The target is a protein from unclassified Candidatus Margulisiibacteriota that contains the N-terminal domain of an ATP synthase F1 delta/epsilon subunit. The binding site consists mostly of strands, with a little loop, and mixes hydrophobic side chains with several lysines. The binder is a nanobody, numbered sequentially along its chain rather than by an antibody convention. All structures and binding effects described here are predicted, not measured.

Target sequence: MSQKLQCKIWSLKEKLFEGEIDSITYPNIDLGPTTILKDHIATVGLIKKGKLKYQANDELQSLEVSKGIIHVEKNQVVVLLMPS

Starting nanobody: QVQLQESGGGLVQPGGSLRLSCAASGRISSNYDTSWFRQAPGKEREFVAVALGRFGIIFYADSVQGRFTVSRDDAKNTVYLQMNSLKPEDTAVYYCAILNFMDIDDDNIYWGQGTQVTVSA

Modelled complex:
Amino acid sequence: MSQKLQCKIWSLKEKLFEGEIDSITYPNIDLGPTTILKDHIATVGLIKKGKLKYQANDELQSLEVSKGIIHVEKNQVVVLLMPS
Amino acid sequence: QVQLQESGGGLVQPGGSLRLSCAASGRISSNYDTSWFRQAPGKEREFVAVALGRFGIIFYADSVQGRFTVSRDDAKNTVYLQMNSLKPEDTAVYYCAILNFMDIDDDNIYWGQGTQVTVSA
């Protein structure tokens, strides 16, 4: 029985987002745009410069990012973004 | 409660080197993550480096990449920032912080008191 993705997006200084999402797409350093949906297997990805996009409350949010890391496990998504 | 104390700051000439230390007291996770920030007078605190302990990954600000190196001694609960090729724009109070990326929250980021670095001819 799957749950929706629970997402935290942080910079080192502050929380940028916390809540349920339907999807998140990040610019993976090796793969390019990579999309995480519910029930994705556990993974860690390095984020390169680009756009981080996530679907929350029927609205697509977009964030310019420079580098960071994403961790996905058991429908939990944690993103840590480095400032430029 | 974790308390952090930075040391090793001082006055140095351009092109010189310093090594900052950040000693932690209290209980910390063996997989802790550490960061360095700096703040010049009248400016906002700016990112310098972060080391993600579990992943063995270190990110540096573009302005310090290639000049600064983070390391740690887990037996001493101490993190180091080796600063080489120092420039006047590196002048700031340097702060270390401890966080847990895997369980990040407002109340589990711990900041040190700061140590002054002055780079002057």

Each candidate carries one or more swaps in the nanobody and is compared with the parent sequence, the best design up to that point.

The first candidate is V50A/F59Y/D105N/I109A. In the parent, V50 rests on target L12 and M82, F59 on G68 and M82, and I109 on W10, which D105 only grazes. The candidate underperforms in silico. The nanobody adopts a different pose, with Y59 against target I29 and L46 and A50 making little contact. Trimming hydrophobic side chains may loosen the original fit, but no single swap can be blamed.

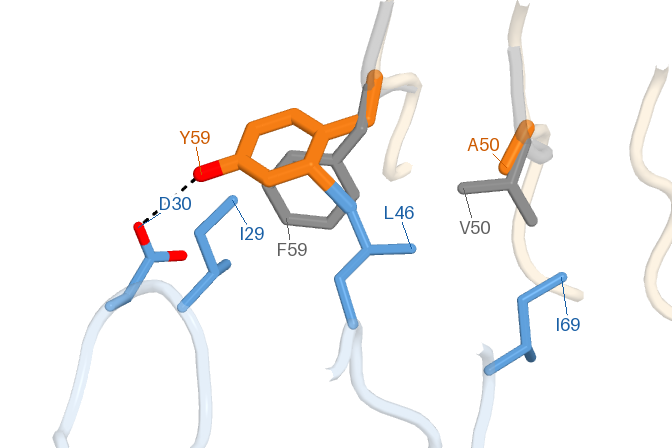
F59Y and V50A near target I29, D30, L46 and I69, with the parent laid onto the new pose; old side chains are gray, new ones orange and target residues blue. Here and below, any dashes link polar atoms that lie close in one sampled model; the text follows the consensus of the predictions, so the two can differ.

Next comes G53P/L99F. G53 in CDR2 has no steady target contact, and L99 in CDR3 just brushes target L12. The modelled interaction gets stronger, and both swaps enter the parent sequence. F99 lies against target L12 and L80, while P53 stays clear of the target. The larger ring plausibly fills hydrophobic space, although proline may also help by stiffening CDR2.

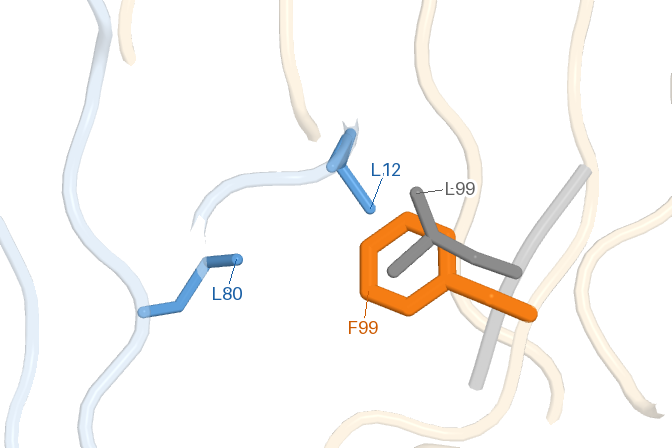
L99F beside target L12 and L80.

D106Y replaces a CDR3 aspartate that leans on target W10. The computed effect is neutral, so the parent stays. Tyrosine keeps the W10 contact, reaches target E14 and K15, and hydrogen-bonds to the K15 backbone. These added contacts bring no evident benefit here.

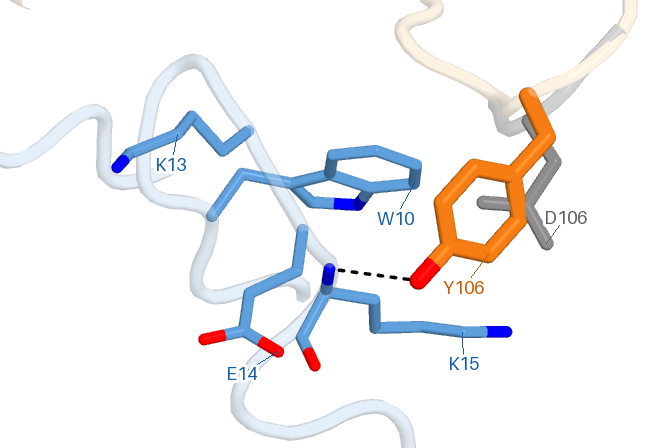
D106Y with target W10, K13, E14 and K15.

I104L alters a CDR3 residue that touches target W10 and makes a backbone hydrogen bond to K8. The candidate performs about as well as the parent in silico and is not adopted. Leucine preserves both interactions and adds target V78. Either isomer seems adequate, and the backbone bond does not require a particular side chain.

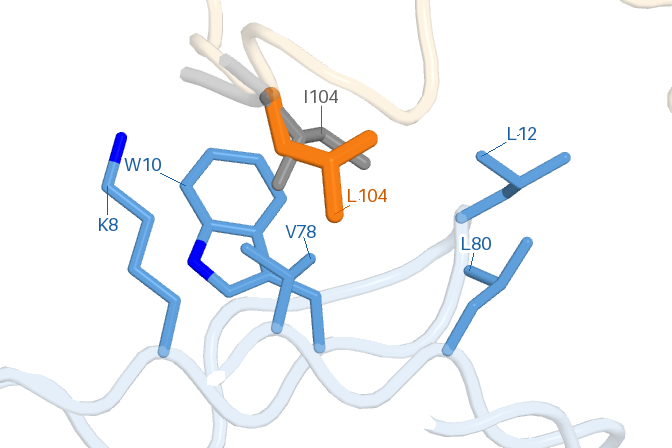
I104L among target K8, W10, L12, V78 and L80.

L52K puts a charge in CDR2 where leucine meets target I69. By the model, this nanobody is less likely to bind. Lysine lies along target V44 and H71 and hydrogen-bonds to H71, and binder R54 gains a salt bridge to target E73. However, position 52 leaves I69, and binder V50 leaves target M82. The new polar bonds apparently fail to repay the lost hydrophobic packing.

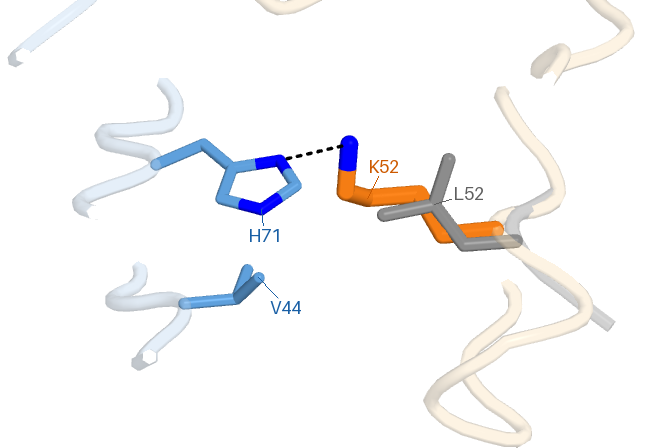
L52K near target V44 and H71, with the parent laid onto the new pose.

In S35Y/F101M, the CDR1 serine makes only glancing contact with target L12, whereas F101 in CDR3 sits among target I69, H71, V78 and L80. The pair is computed to be strongly unfavorable. The pose shifts, with Y35 against target L80 and M82 and M101 no longer on L80. Crowding by tyrosine or loss of the phenylalanine ring could be responsible.

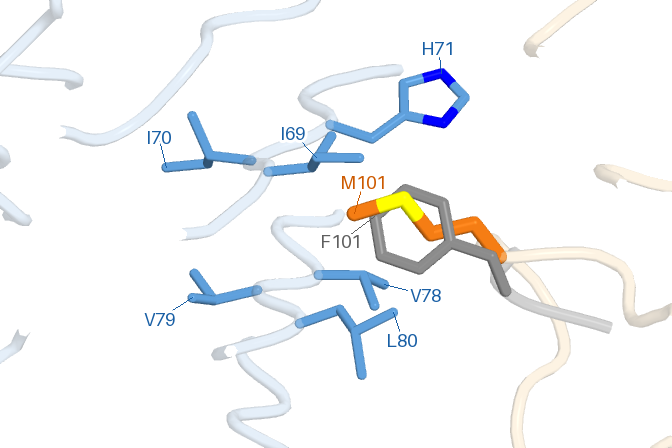
F101M with target I69, I70, H71, V78, V79 and L80.

L52H/F55M/F99L/F101L changes both CDR2 and CDR3. L52 contacts target I69, F55 covers V44 and H71, F99 meets L12 and L80, and F101 spans I69, H71, V78 and L80. The candidate underperforms badly in silico, and the model cannot place it reliably. Shrinking several aromatic side chains while making position 52 more polar probably removes too much hydrophobic surface at once.

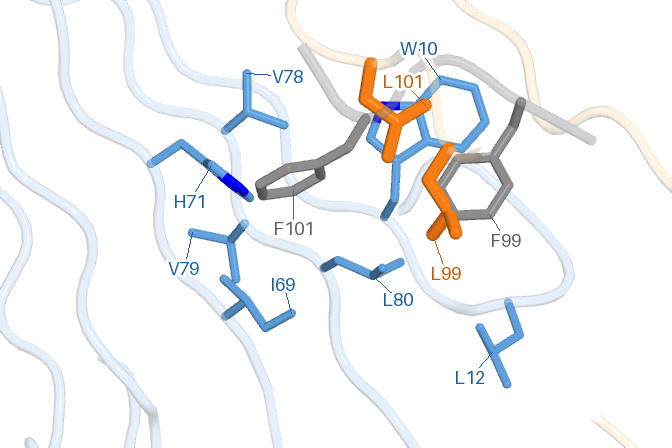
F101L and F99L with target W10, L12, I69, H71, V78, V79 and L80.

F99I changes only the ring that lies on target L12 and L80. The nanobody becomes far less likely to bind, by the model, and no dependable pose emerges. Hydrophobicity alone is evidently insufficient. Leucine at this position allows a bound pose in the starting design, so isoleucine's branch next to the backbone may be the difficulty, in addition to its shorter reach.

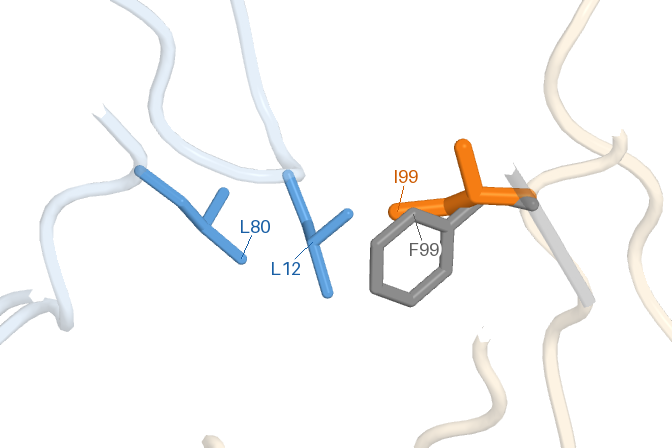
F99I near target L12 and L80, with the variant laid onto the parent's pose.

M102L exchanges a CDR3 methionine that rests against target H71. This swap is computed to be favorable and joins the parent sequence. Leucine touches the same histidine, so the contacts do not explain the gain. Its less flexible side chain may cost less to order on binding.

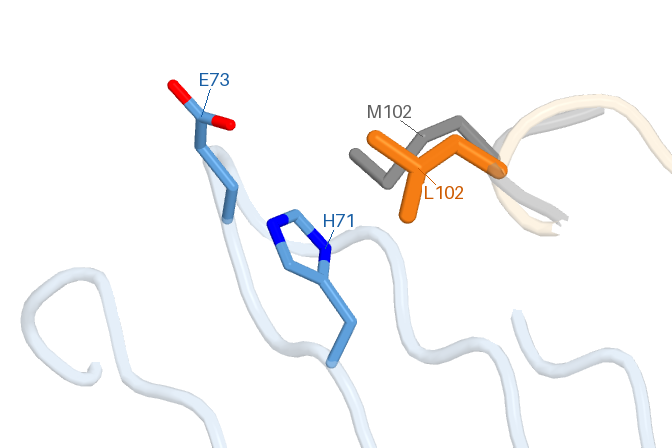
M102L beside target H71 and E73.

F101M is now tried alone, again replacing the ring that touches target I69, H71, V78 and L80. The modelled interaction is essentially unchanged, and the parent keeps phenylalanine. Methionine loses H71 but retains the aliphatic partners, so a long, flexible hydrophobic chain can apparently substitute. This points to S35Y as the main problem in the earlier pair, although the parent has since acquired L102.

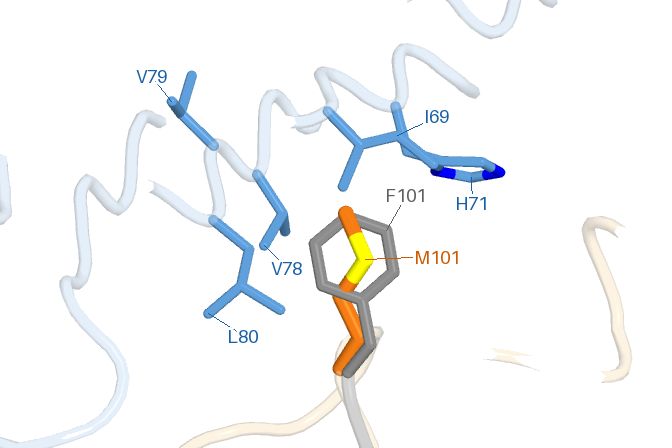
F101M with target I69, H71, V78, V79 and L80.

T34S/D103R/D105S/D106Y combines a CDR1 swap with the replacement of three CDR3 aspartates. T34 has no regular target partner, D103 skims target K8, D105 skims W10, and D106 rests on W10. The candidate outperforms the parent by a wide margin in silico, and all four swaps are carried forward. Y106 again touches target W10, E14 and K15 and bonds to the K15 backbone, while the other positions engage no more than before. Since D106Y alone was neutral in an earlier parent, the gain seems to depend on the combination, perhaps through the loop's shape or reduced repulsion among its acidic residues.

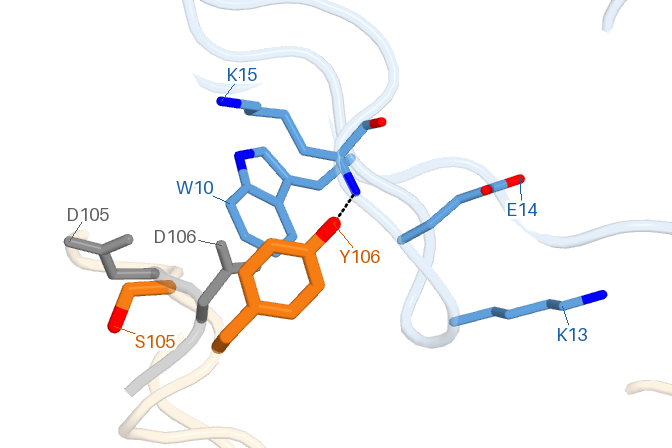
D106Y and D105S with target W10, K13, E14 and K15.

I104E/I109K introduces charges in CDR3. Both isoleucines contact target W10; I109 also meets L12, and I104 makes the backbone bond to K8. The modelled interaction gets much weaker. E104 forms a salt bridge with target K8, but neither new residue packs against W10, and binder Y106 loses its bond to target K15. An exposed salt bridge is probably poor compensation for uncovering the tryptophan.

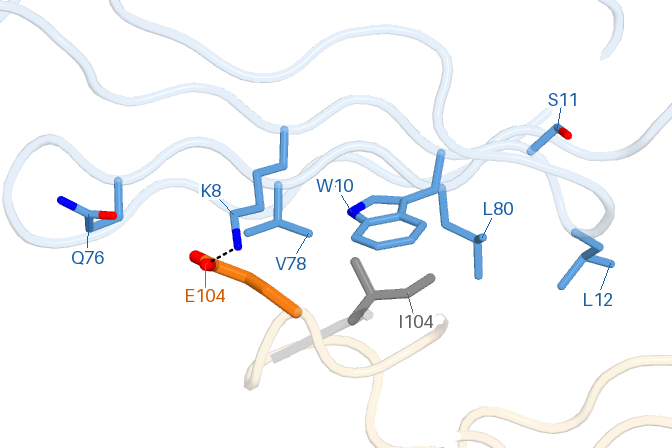
I104E among target K8, W10, S11, L12, Q76, V78 and L80.

Another candidate is S35D/F101Y/I104T/S105N. S35 lightly touches target L12 and M82, F101 occupies the patch around I69 and L80, I104 engages K8 and W10, and S105 grazes W10. The set is computed to be highly unfavorable, leaving no trustworthy pose. Polar groups facing hydrophobic surfaces may give up water without finding new partners, though the individual effects cannot be separated.

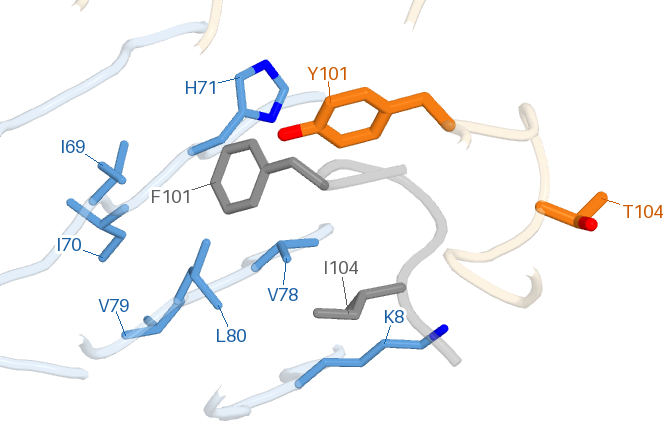
F101Y and I104T near target K8, I69, I70, H71, V78, V79 and L80, with the variant laid onto the parent's pose.

F59M/F101I replaces two rings. F59 in CDR2 now spreads across target L46, K67, G68, I69 and M82, while F101 covers I69, H71, V78 and L80. The model makes binding less likely. M59 retains only K67 and I69, and I101 only L80. The lost coverage is a likely cause: at position 101, isoleucine does not reach as far as methionine did.

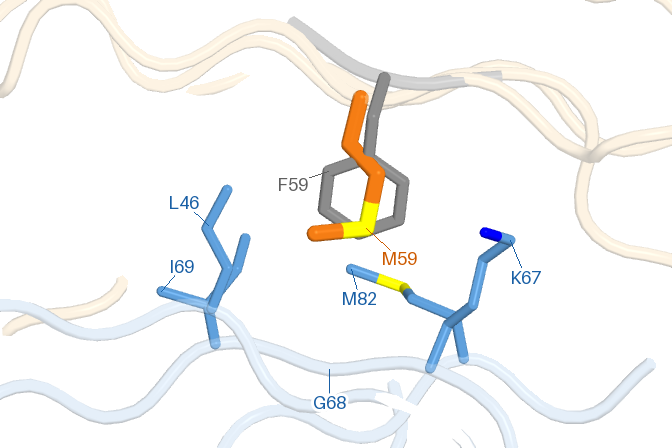
F59M with target L46, K67, G68, I69 and M82.

In I57L/F99W, the CDR2 isoleucine starts against target L46 and I69, and F99 against L12 and L80. The candidate markedly underperforms in silico. Both replacements keep those partners, but binder F59 loses target K67 and G68. Tryptophan may be bulky enough to disturb the surrounding fit, although I57L could also contribute.

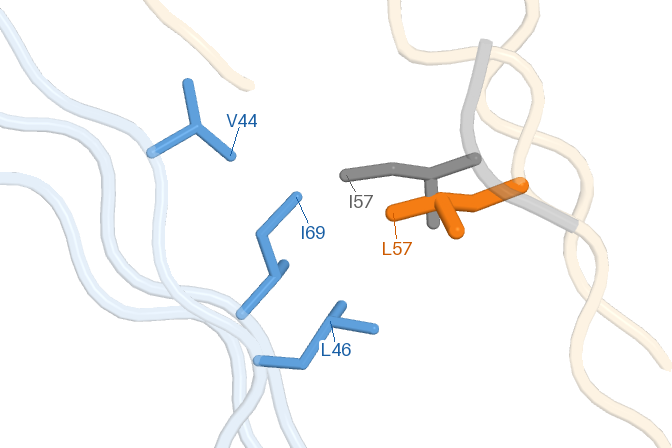
I57L near target V44, L46 and I69.

S105D/Y106D restores two original aspartates. S105 hardly meets target W10, whereas Y106 engages W10, E14 and K15, including the K15 backbone. The modelled interaction weakens. D106 keeps only W10, and D105 remains peripheral. This suggests that the tyrosine's reach, the removal of negative charge, or both contribute to the present parent.

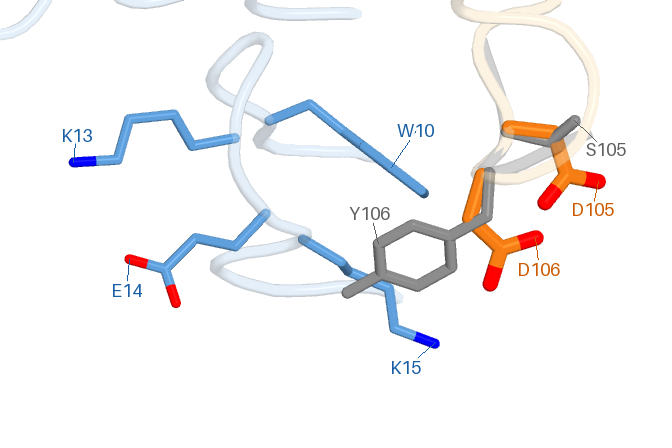
Y106D and S105D with target W10, K13, E14 and K15.

F55M/F59Y alters two CDR2 rings, F55 on target V44 and H71, and F59 on the surface formed by L46, K67 to I69 and M82. By the model, binding is about as likely as before, and the parent stands. M55 keeps only H71. Y59 gives up I69 and M82 but gains target I29 and a hydrogen bond to the I47 backbone, so gains and losses may cancel.

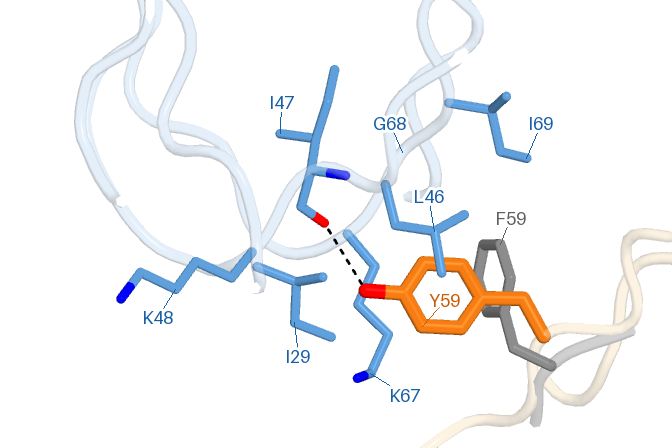
F59Y among target I29, L46, I47, K48, K67, G68 and I69.

Y106P replaces the tyrosine that touches target W10, E14 and K15 and bonds to the K15 backbone. The swap is computed to be very unfavorable. Proline retains only W10. Aspartate has the same limited contact yet is better tolerated, so proline probably also constrains the CDR3 backbone in an unsuitable way.

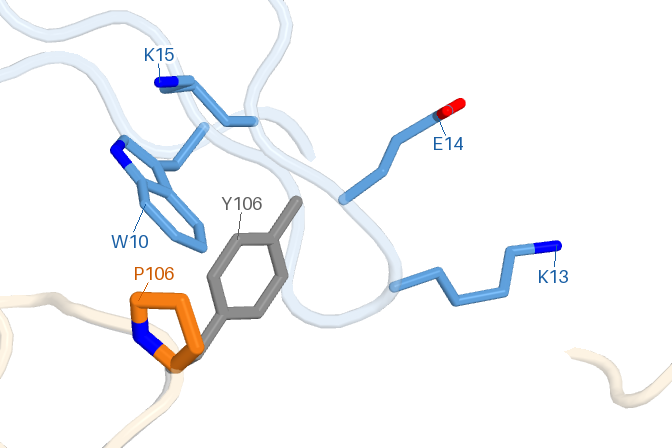
Y106P with target W10, K13, E14 and K15.

F99Y/I104V adds a hydroxyl to the ring on target L12 and L80 and shortens the residue that engages K8 and W10. The candidate is much less likely to bind, by the model, and its placement is uncertain. Burying a hydroxyl between leucines could be costly, as could reduced cover of W10, but neither swap is tested alone.

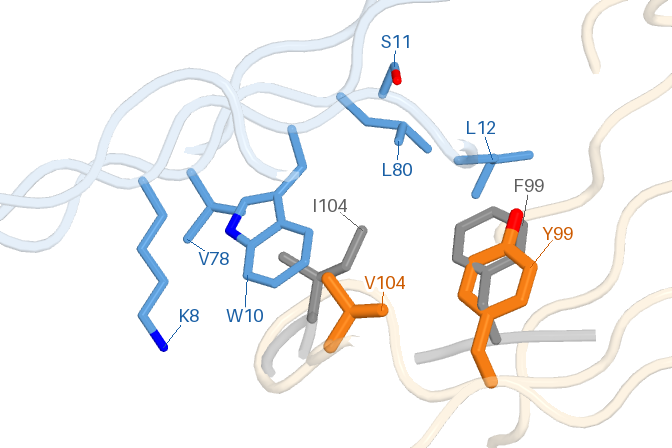
I104V and F99Y with target K8, W10, S11, L12, V78 and L80.

The best design overall is therefore the parent sequence carrying T34S/G53P/L99F/M102L/D103R/D105S/D106Y. It far outperforms the starting nanobody in silico, and its interface is predicted with confidence.

Final nanobody: QVQLQESGGGLVQPGGSLRLSCAASGRISSNYDSSWFRQAPGKEREFVAVALPRFGIIFYADSVQGRFTVSRDDAKNTVYLQMNSLKPEDTAVYYCAIFNFLRISYDNIYWGQGTQVTVSA

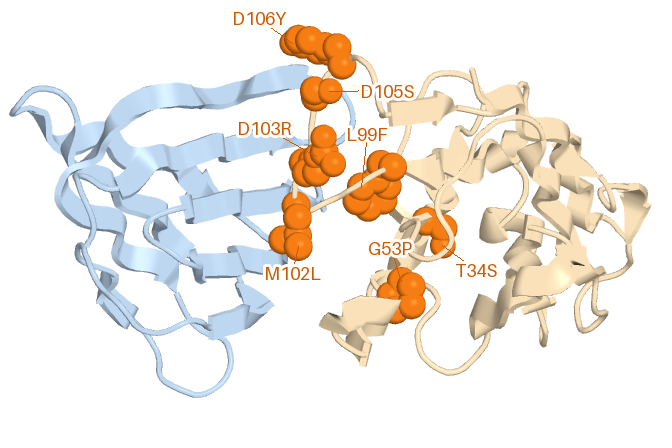
The whole final complex, with the target pale blue, the binder pale orange and side chains that differ from the start shown as orange spheres.

For this target, the predictions favor well-fitted hydrophobic cover of the strands. In CDR3, they favor phenylalanine at 99 against target L12 and L80, phenylalanine or methionine at 101 over I69, V78 and L80, and leucine at 102 beside H71. Target W10 is best served by isoleucine or leucine at 104, isoleucine at 109 and tyrosine at 106, which also reaches the K15 backbone and appears useful within a less acidic loop.

In CDR2, the favored arrangement keeps V50, L52, F55 and I57 hydrophobic and position 59 aromatic, together covering target V44, L46, I69, H71 and M82. Framework residues F37, F47 and W111 add packing around target L12, M82 and P83, and binder D62 forms a salt bridge with target K67.

The predictions argue against isoleucine at 99, lysine at 52 and proline at 106. Less directly, because these swaps came in groups, they discourage bulk or charge at 35, tryptophan or tyrosine at 99, and charges at 104 and 109. Above all, they disfavor giving up hydrophobic packing in exchange for a new hydrogen bond to a side chain or a salt bridge.